# A nanobody against a DNA polymerase beta domain protein

One leucine gave this site its character. It lay on a helix among small alanines, and the starting nanobody surrounded it with side chains from both its framework and its CDR3 loop. The target was a DNA polymerase beta domain protein region from Ktedonobacterales, possibly a single domain of a larger protein.

Target sequence: MHERGMNVPRGNARTDVSHIAHKVIAEYRRIGGFAFGYGQGSVFVGFSQDSDLDINLVWERACPPQRSERPVVLLCDSGHEPVQFDEASLALDKLWVDGRQVDVVHHSRKTFDNWLEHIHRGDGWQESVWPLPLFAVSGFFYGVLLDDAHGDGALAHAALALFPDALIHKTHEALARNFPF

Starting nanobody: QVQLQESGGGLVQAGGSLKLSCTASGLTTTRAVLGWFRQIARKKREFVASIFVENGITNYLDSVKGRFIISRDDAKNTLYLQMNSLKPEDTAVYYCAALALYDEDDEERFRYYWGQGTQVTVSS

Backbone model:
């Protein structure tokens, strides 16, 4: 199995997105309080094979793990320095793993559930907070569940699949207003 | 407070039928989705079927569509999964699950509930 399907890659085993993502998540989950993880963006959904990986981790904690708890030095390829951004609304690690750049974004369960609440209410596209709940939930819904041992990710996904068509219509209206052509 | 209890699992021959039940005691909101998931050995939990409490809309995993029927008895607070034309590939631990939206102390919160699971084994 080959990512491009054209030329034979070098003789290493598959170096696919799934392998790197699971390797990364395995180290983070050792911290404790891990709920589930998902990949988002063009690489995970199959539109690109050479872009950076975007991994999202959801935690059963009031806040994501602190900078010092996160295994960025252990994970990052030698010759590269990991970078961490911890702002009020963003917990992000930028790493190089097996030659690929990986962004790991951390969310509390409460932050994730708040996105679902906004979508359920139908107001997830008009908030002034970042990320907008509509875009965050879309990344989750169309992304790939990577580690979900307890099933909460799958349960949330199933709940979103049955949300009313009116929400889909509001999404199309918002896109049309901001991108008229 | 909410407790999900499955029953009705067992051993059945391929082509046979089973009906699973799940009692959802303590569920007090209609803003909920109930569902069945299954876990085949060494794999993650797989969605099987779901039903919205409020409006009765259902959804199914493609591979069980037409063979499995999810239903709910409002009076008994009980969720069912009628499983027909069973195949060895349907062998799994089946879990009842609920995602419910509660209004608690000036904010809404989703609550995630899982049962303990019931074994279904389909022999050839």
């Amino acid at each position: 199995m080959h990512e491009r399907g054209m030329n034979v890659p070098r003789g290493n085993a598959r170096t696919d997105v799934s392998h790197i993502a699971h390797k990364v998540i395995a180290e983070y989950r050792r911290i404790g309080g891990f709920a589930f993880g998902y990949g988002q963006g063009s690489v995970f959904v199959g539109f690109s094979q050479d872009s950076d990986l975007d991994i999202n981790l959801v935690w059963e904690r009031a806040c994501p793990p602190q900078r010092s708890e996160r295994p960025v030095v252990l994970l990052c390829d030698s010759g590269h320095e990991p970078v961490q951004f911890d702002e009020a609304s963003l917990a992000l690690d930028k790493l190089w793993v097996d030659g690929r750049q990986v962004d790991v974004v951390h969310h509390s369960r409460k932050t994730f559930d708040n996105w679902l609440e906004h979508i359920h209410r139908g107001d997830g596209w008009q908030e002034s907070v970042w990320p907008l709940p509509l875009f965050a939930v879309s990344g989750f819904f169309y992304g790939v569940l990577l580690d979900d041992a307890h099933g909460d990710g799958a349960l949330a996904h199933a709940a979103l699949a049955l949300f009313p068509d009116a929400l889909i219509h509001k999404t199309h209206e918002a896109l049309a207003r901001n991108f008229p052509f | 407070q909410v407790q999900l209890q499955e029953s009705g699992g067992g051993l059945v021959q391929a082509g046979g039928s089973l009906k699973l039940s799940c009692t959802a005691s303590g569920l007090t909101t209609t803003r909920a989705v109930l569902g069945w998931f299954r876990q085949i050995a060494r794999k993650k939990r797989e969605f099987v079927a779901s039903i919205f409490v409020e409006n009765g809309i259902t959804n199914y995993l493609d591979s069980v569509k037409g063979r499995f029927i999810i239903s709910r008895d409002d009076a008994k607070n009980t969720l069912y999964l009628q499983m027909n034309s069973l195949k060895p590939e349907d062998t799994a631990v089946y879990y009842c699950a609920a995602l419910a939206l509660y209004d608690e102390d000036d904010e809404e919160r989703f609550r995630y509930y899982w049962g303990q699971g019931t074994q279904v084994t389909v022999s050839s």

Every structure and outcome here was computed rather than measured, with changes in binding inferred from how a model rated each predicted interface. Residues are numbered sequentially along each chain, without an antibody numbering scheme.

That leucine was the target's L155, on a helix that ran on to L162. A second target helix offered L116 amid the charges of K110, D113, E117 and R121. A script chose the swaps, and each mutant was compared with the parent, the best design up to that point.

## CDR3 and the charged helix

We begin with three swaps in the binder, E107M, F110Y and Y112T. E107 had formed a salt bridge with the target's K110, and F110 had rested on its D113, L116 and E117. Y112 had lain against the target's R109, D152 and L155 while hydrogen-bonding to D113. This mutant underperformed the starting design in silico. It had no reliable docked position, so there were no new contacts to read, and no single swap could be blamed.

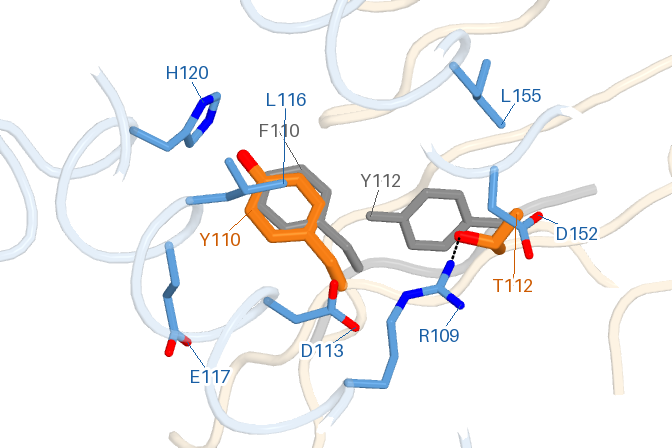
The binder's Y112T and F110Y near target D113, L116 and L155, with old side chains gray, new ones orange and target residues blue. Throughout, dashed lines are the polar contacts of just the one model drawn; the text follows the consensus of the predictions, so the two can differ.

## CDR2 and the end of the leucine helix

Next came T58N, at a CDR2 threonine that only grazed the target's L162. In silico, it outperformed the parent by a wide margin and took its place. The asparagine also just grazed L162. Elsewhere, the binder's F110 gained contact with target H120, and its E107 lost the salt bridge to K110. The swap may have acted indirectly, through the shape of the loop.

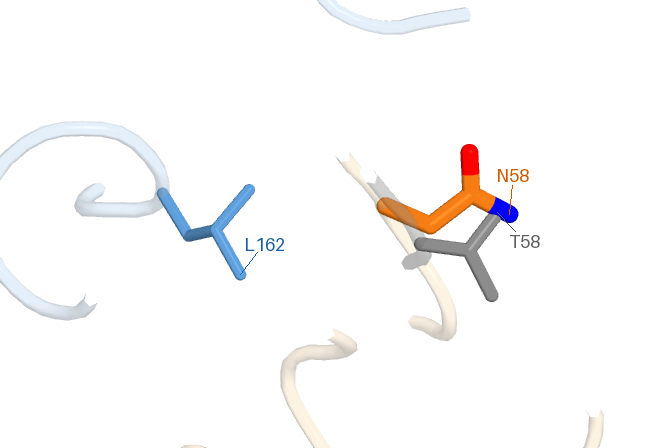
T58N in the binder, beside target L162.

I51V, N58L and N59L then arrived together. All three old residues had brushed the target's L162, and N59 also its A161. The mutant heavily underperformed in the calculation, and its placement was uncertain. Trading two polar side chains for leucines may have disturbed CDR2, although the valine could also have contributed.

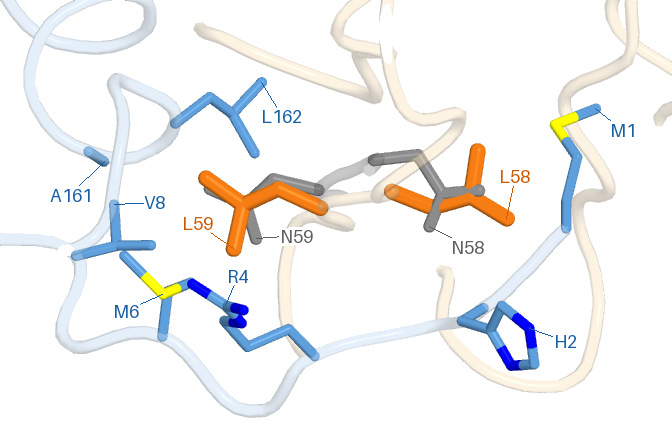
The binder's N59L and N58L, with target A161, L162 and residues near the N-terminus.

## CDR3 across both helices

A98D put an acid in place of a binder alanine that made only slight contact with target L155. The result was a large computed underperformance. The aspartate still hardly reached L155. The binder's R109 gained a salt bridge to target E117, F52 met F163 and W114 bonded to the H150 backbone, while V33 lost its hold on L162. Perhaps a charge was poorly tolerated at the base of CDR3, beside the hydrophobic center.

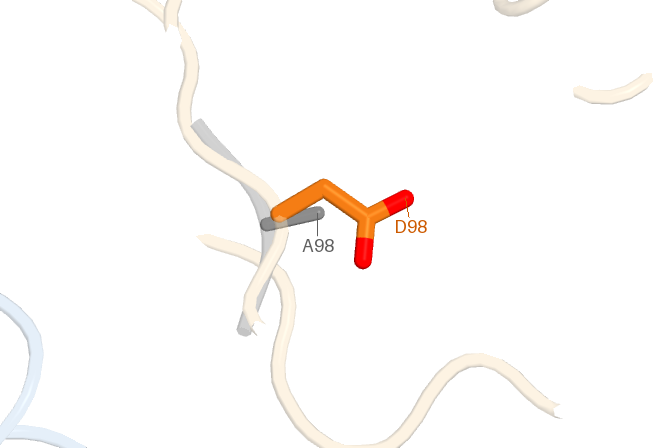
A98D in the binder, with no target residue close enough to draw.

Y112K replaced the binder tyrosine that hydrogen-bonded to target D113 and leaned on D152 and L155. This mutant underperformed badly in silico, and the model could not settle on a complex. A lysine might seem to suit two aspartates, but it probably could not replace a flat ring that covered the leucine and held a hydroxyl toward D113.

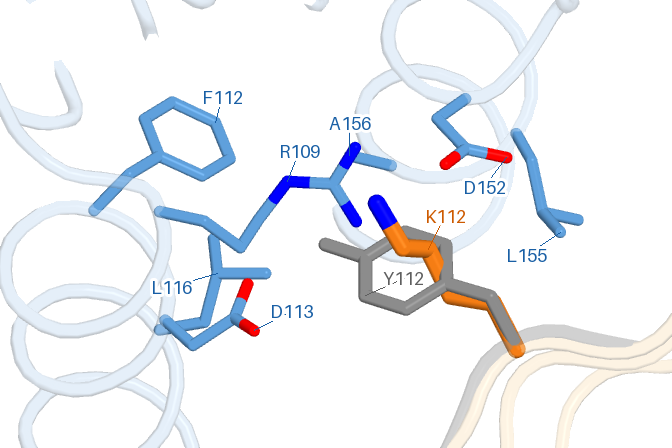
The binder's Y112K laid onto the parent's pose, among target residues including D113, D152 and L155.

The same swap returned alongside V33L and L99S. Besides the tyrosine's contacts, this involved V33, which sat on target A159 and L162, and L99, which sat on L155. Again the computed underperformance was severe, with no dependable pose. Y112K had done as much alone, so we learned little about its companions.

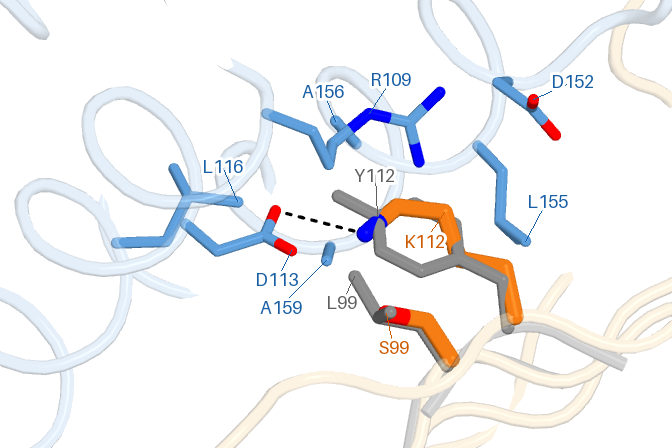
Y112K and L99S in the binder, facing target D113, L155 and A159.

L101T shortened a binder leucine that lay against target H120. In silico the mutant kept level with the parent, which was retained. The threonine only skimmed H120. The binder's F52 picked up target A159 and A161, and I57 picked up L162, while V33 left L162 and K44 lost its bond to the L145 backbone. The leucine's contact was apparently dispensable, or these shifts made up for it.

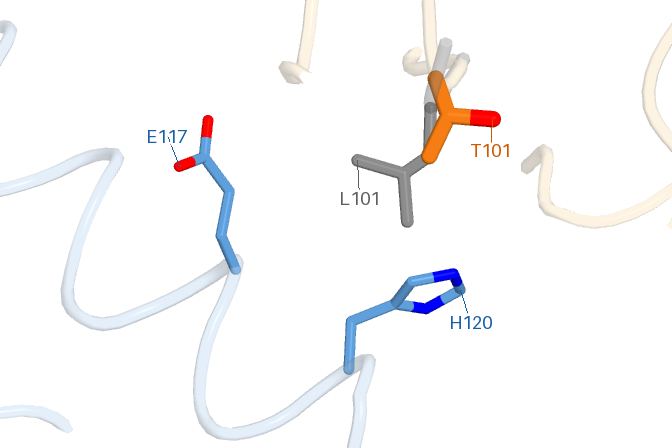
The binder's L101T near target E117 and H120.

Now consider L99Y, E108F and Y112S. In the parent, L99 touched target L155, E108 just reached E117 and R121, and Y112 spanned D113, D152 and L155. The trio greatly underperformed in the prediction and yielded no trustworthy complex. Losing the ring at 112 was a plausible cause, though the two added aromatics could also have crowded the interface.

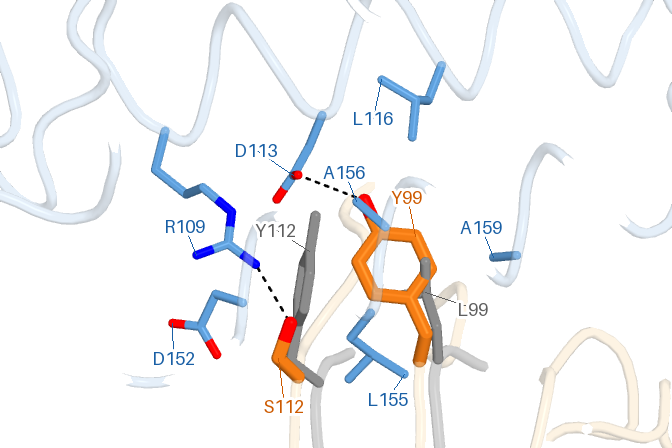
L99Y and Y112S in the binder, around target D113, D152 and L155.

E108Y changed only that binder glutamate at the fringe of target E117 and R121. It underperformed the parent in silico, and by a lot. Yet the tyrosine lay against both residues and hydrogen-bonded to R121. The binder's L99 also gained target A156 and F110 regained D113, though K44 lost its bond to the L145 backbone. These contacts did not explain the drop; possibly an acid near R121 was worth more than the packing.

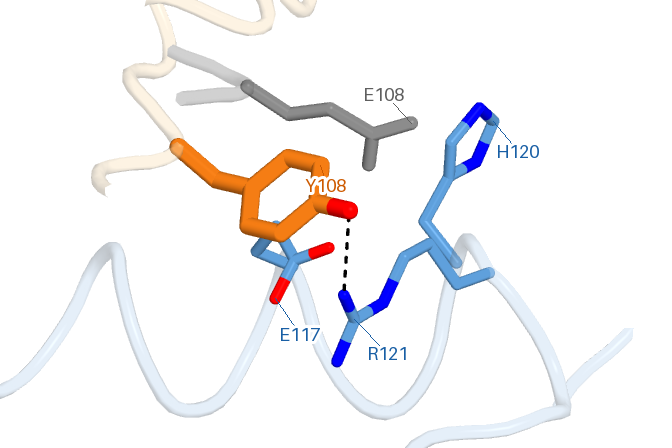
The binder's E108Y beside target E117, H120 and R121.

## The edges of the site

N58L, by itself, replaced the binder asparagine that skirted target L162. The computed underperformance was steep. The leucine kept no consistent contact with the target, and this swap could have sufficed to sink the earlier CDR2 triple. Since asparagine had outdone both threonine and leucine, its small amide may have favored a useful loop conformation.

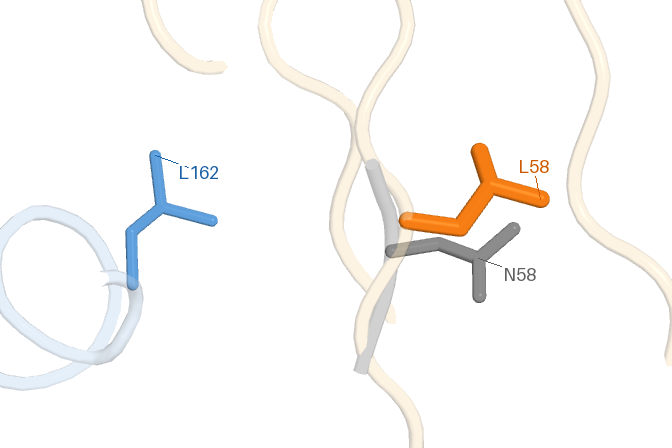
N58L in the binder, with target L162.

In CDR3, E108I, R109T and F110Y came as a group. The binder's E108 had been marginally in touch with target E117 and R121, and its R109 with E117, while F110 had covered L116, E117 and H120. This mutant, too, underperformed sharply in silico. With no credible pose, we could not separate the loss of two charges from the added hydroxyl.

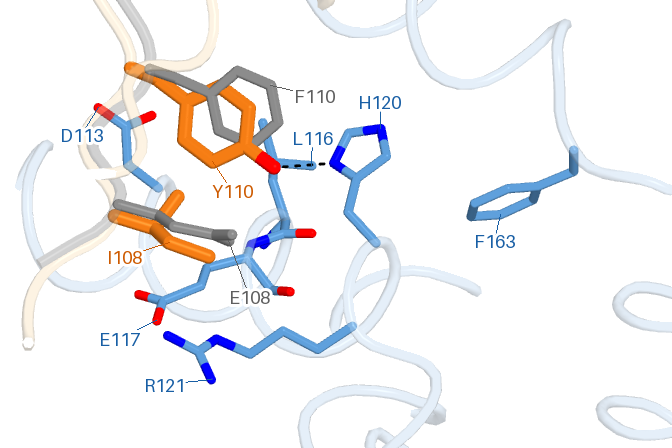
The binder's F110Y and E108I near target L116, E117, H120 and R121.

I57D exchanged a CDR2 isoleucine, scarcely touching target L162, for aspartate. The mutant outperformed in silico and became the new parent, keeping N58. The aspartate touched L162 just as lightly, so contacts offered no explanation. A largely exposed position may simply have suited a polar side chain.

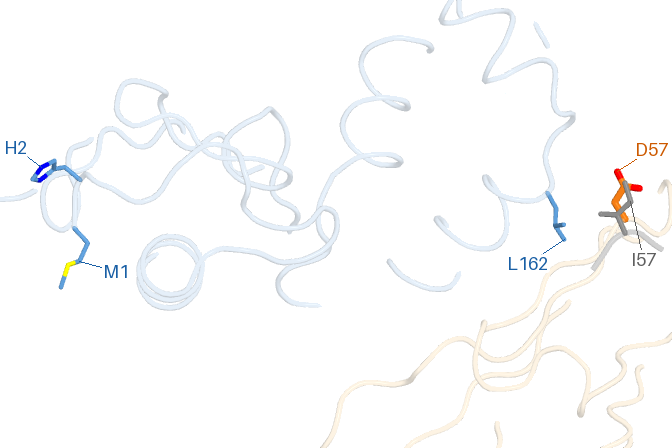
I57D in the binder, with target M1, H2 and L162.

## Around the target's H120

R31Y, N59S and F110Y reached into all three CDRs. R31 had brushed target H120, N59 had brushed A161 and L162, and F110 had rested on L116, E117 and H120. Together they underperformed the parent in the calculation. Y31 settled against H120 and S59 grazed L162, but Y110 had no stable target contact. A hydroxyl may have been unwelcome near L116, although F110Y was never tested alone.

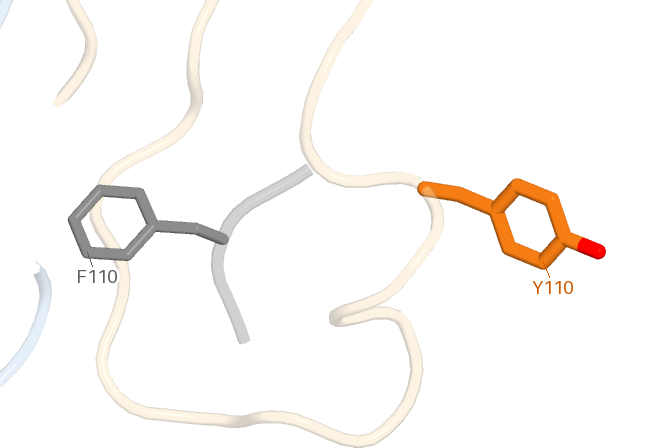
The binder's F110Y, with the parent laid onto the new pose and no target residue close enough to draw.

Then came E108Y, F110L and Y112S. In this parent, E108 formed a salt bridge with target R121, F110 covered L116, E117 and H120, and Y112 held D113, D152 and L155. The mutant underperformed drastically in silico and could not be placed with confidence. Removing the salt bridge and the tyrosine ring were both likely costs, leaving the leucine's effect unknown.

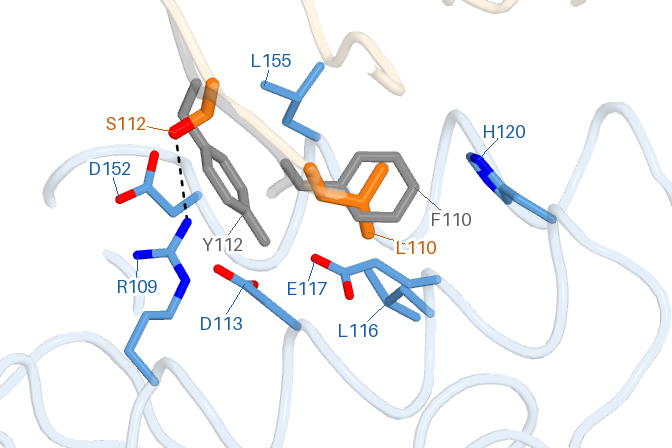
F110L and Y112S in the binder, facing target D113, L116, E117 and L155.

F52Y, Y102E and F110L formed another combination. F52 had lain on target L162, Y102 had made no lasting contact, and F110 had sat on L116, E117 and H120. This mutant outperformed the parent in silico, and all three swaps were kept. Y52 stayed on L162 and added a hydrogen bond to target H120. L110 kept L116 and E117 and hydrogen-bonded to E117 through its backbone, while E102 remained off the target. The new bonds may have helped, but no swap could be credited individually.

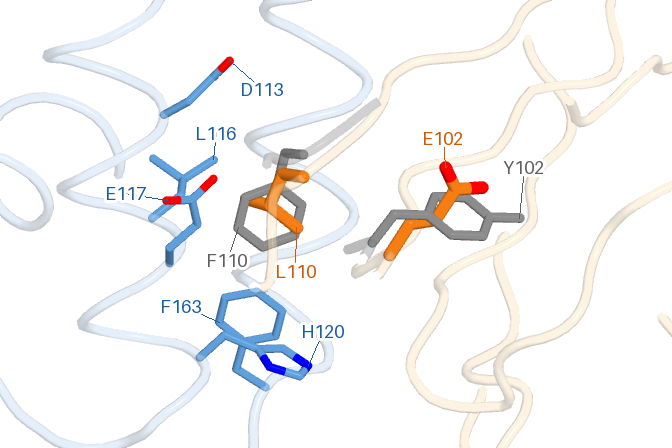
The binder's F110L and Y102E, with target residues including L116, E117 and H120.

## What the target wanted

That mutant was the best overall, carrying F52Y, I57D, T58N, Y102E and F110L. It far outperformed the start in silico, with a confidently predicted interface.

Final nanobody: QVQLQESGGGLVQAGGSLKLSCTASGLTTTRAVLGWFRQIARKKREFVASIYVENGDNNYLDSVKGRFIISRDDAKNTLYLQMNSLKPEDTAVYYCAALALEDEDDEERLRYYWGQGTQVTVSS

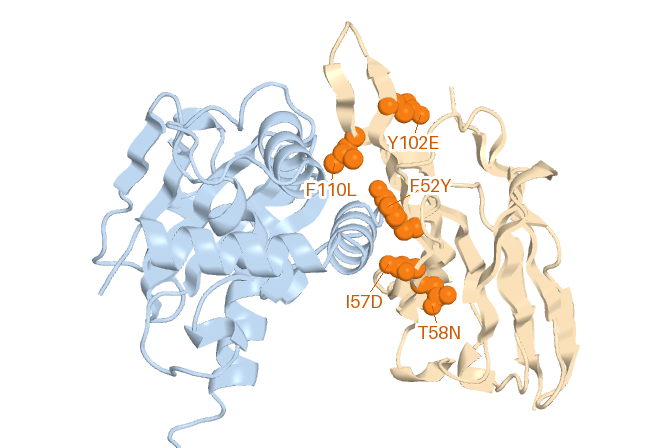
The final complex, with the target pale blue, the binder pale orange and side chains that differ from the start as orange spheres.

The predictions favored a hydrophobic cover for the target's leucine helix. The binder's F37, A97, L99, Y112 and W114 surrounded L155, F47 met A158, and V33 and Y52 met L162. Hydrogen bonds bordered this patch, from the binder's Y112 to target D113, W114 to D152, Y52 to H120, and K44 and R45 to the backbone of L145 and H150. The framework residues were never varied, so their role rested on the modelled structure alone.

The favored binder had tyrosine at 112, glutamate at 108 near target R121, and leucine or phenylalanine at 110 against L116. At the rim, it had aspartate at 57 and asparagine at 58, though neither made much contact. The predictions argued against replacing Y112, or placing aspartate at 98, leucine at 58 or tyrosine at 108. More tentatively, they disfavored tyrosine at 110. Extra contacts alone were no guarantee of better predicted binding.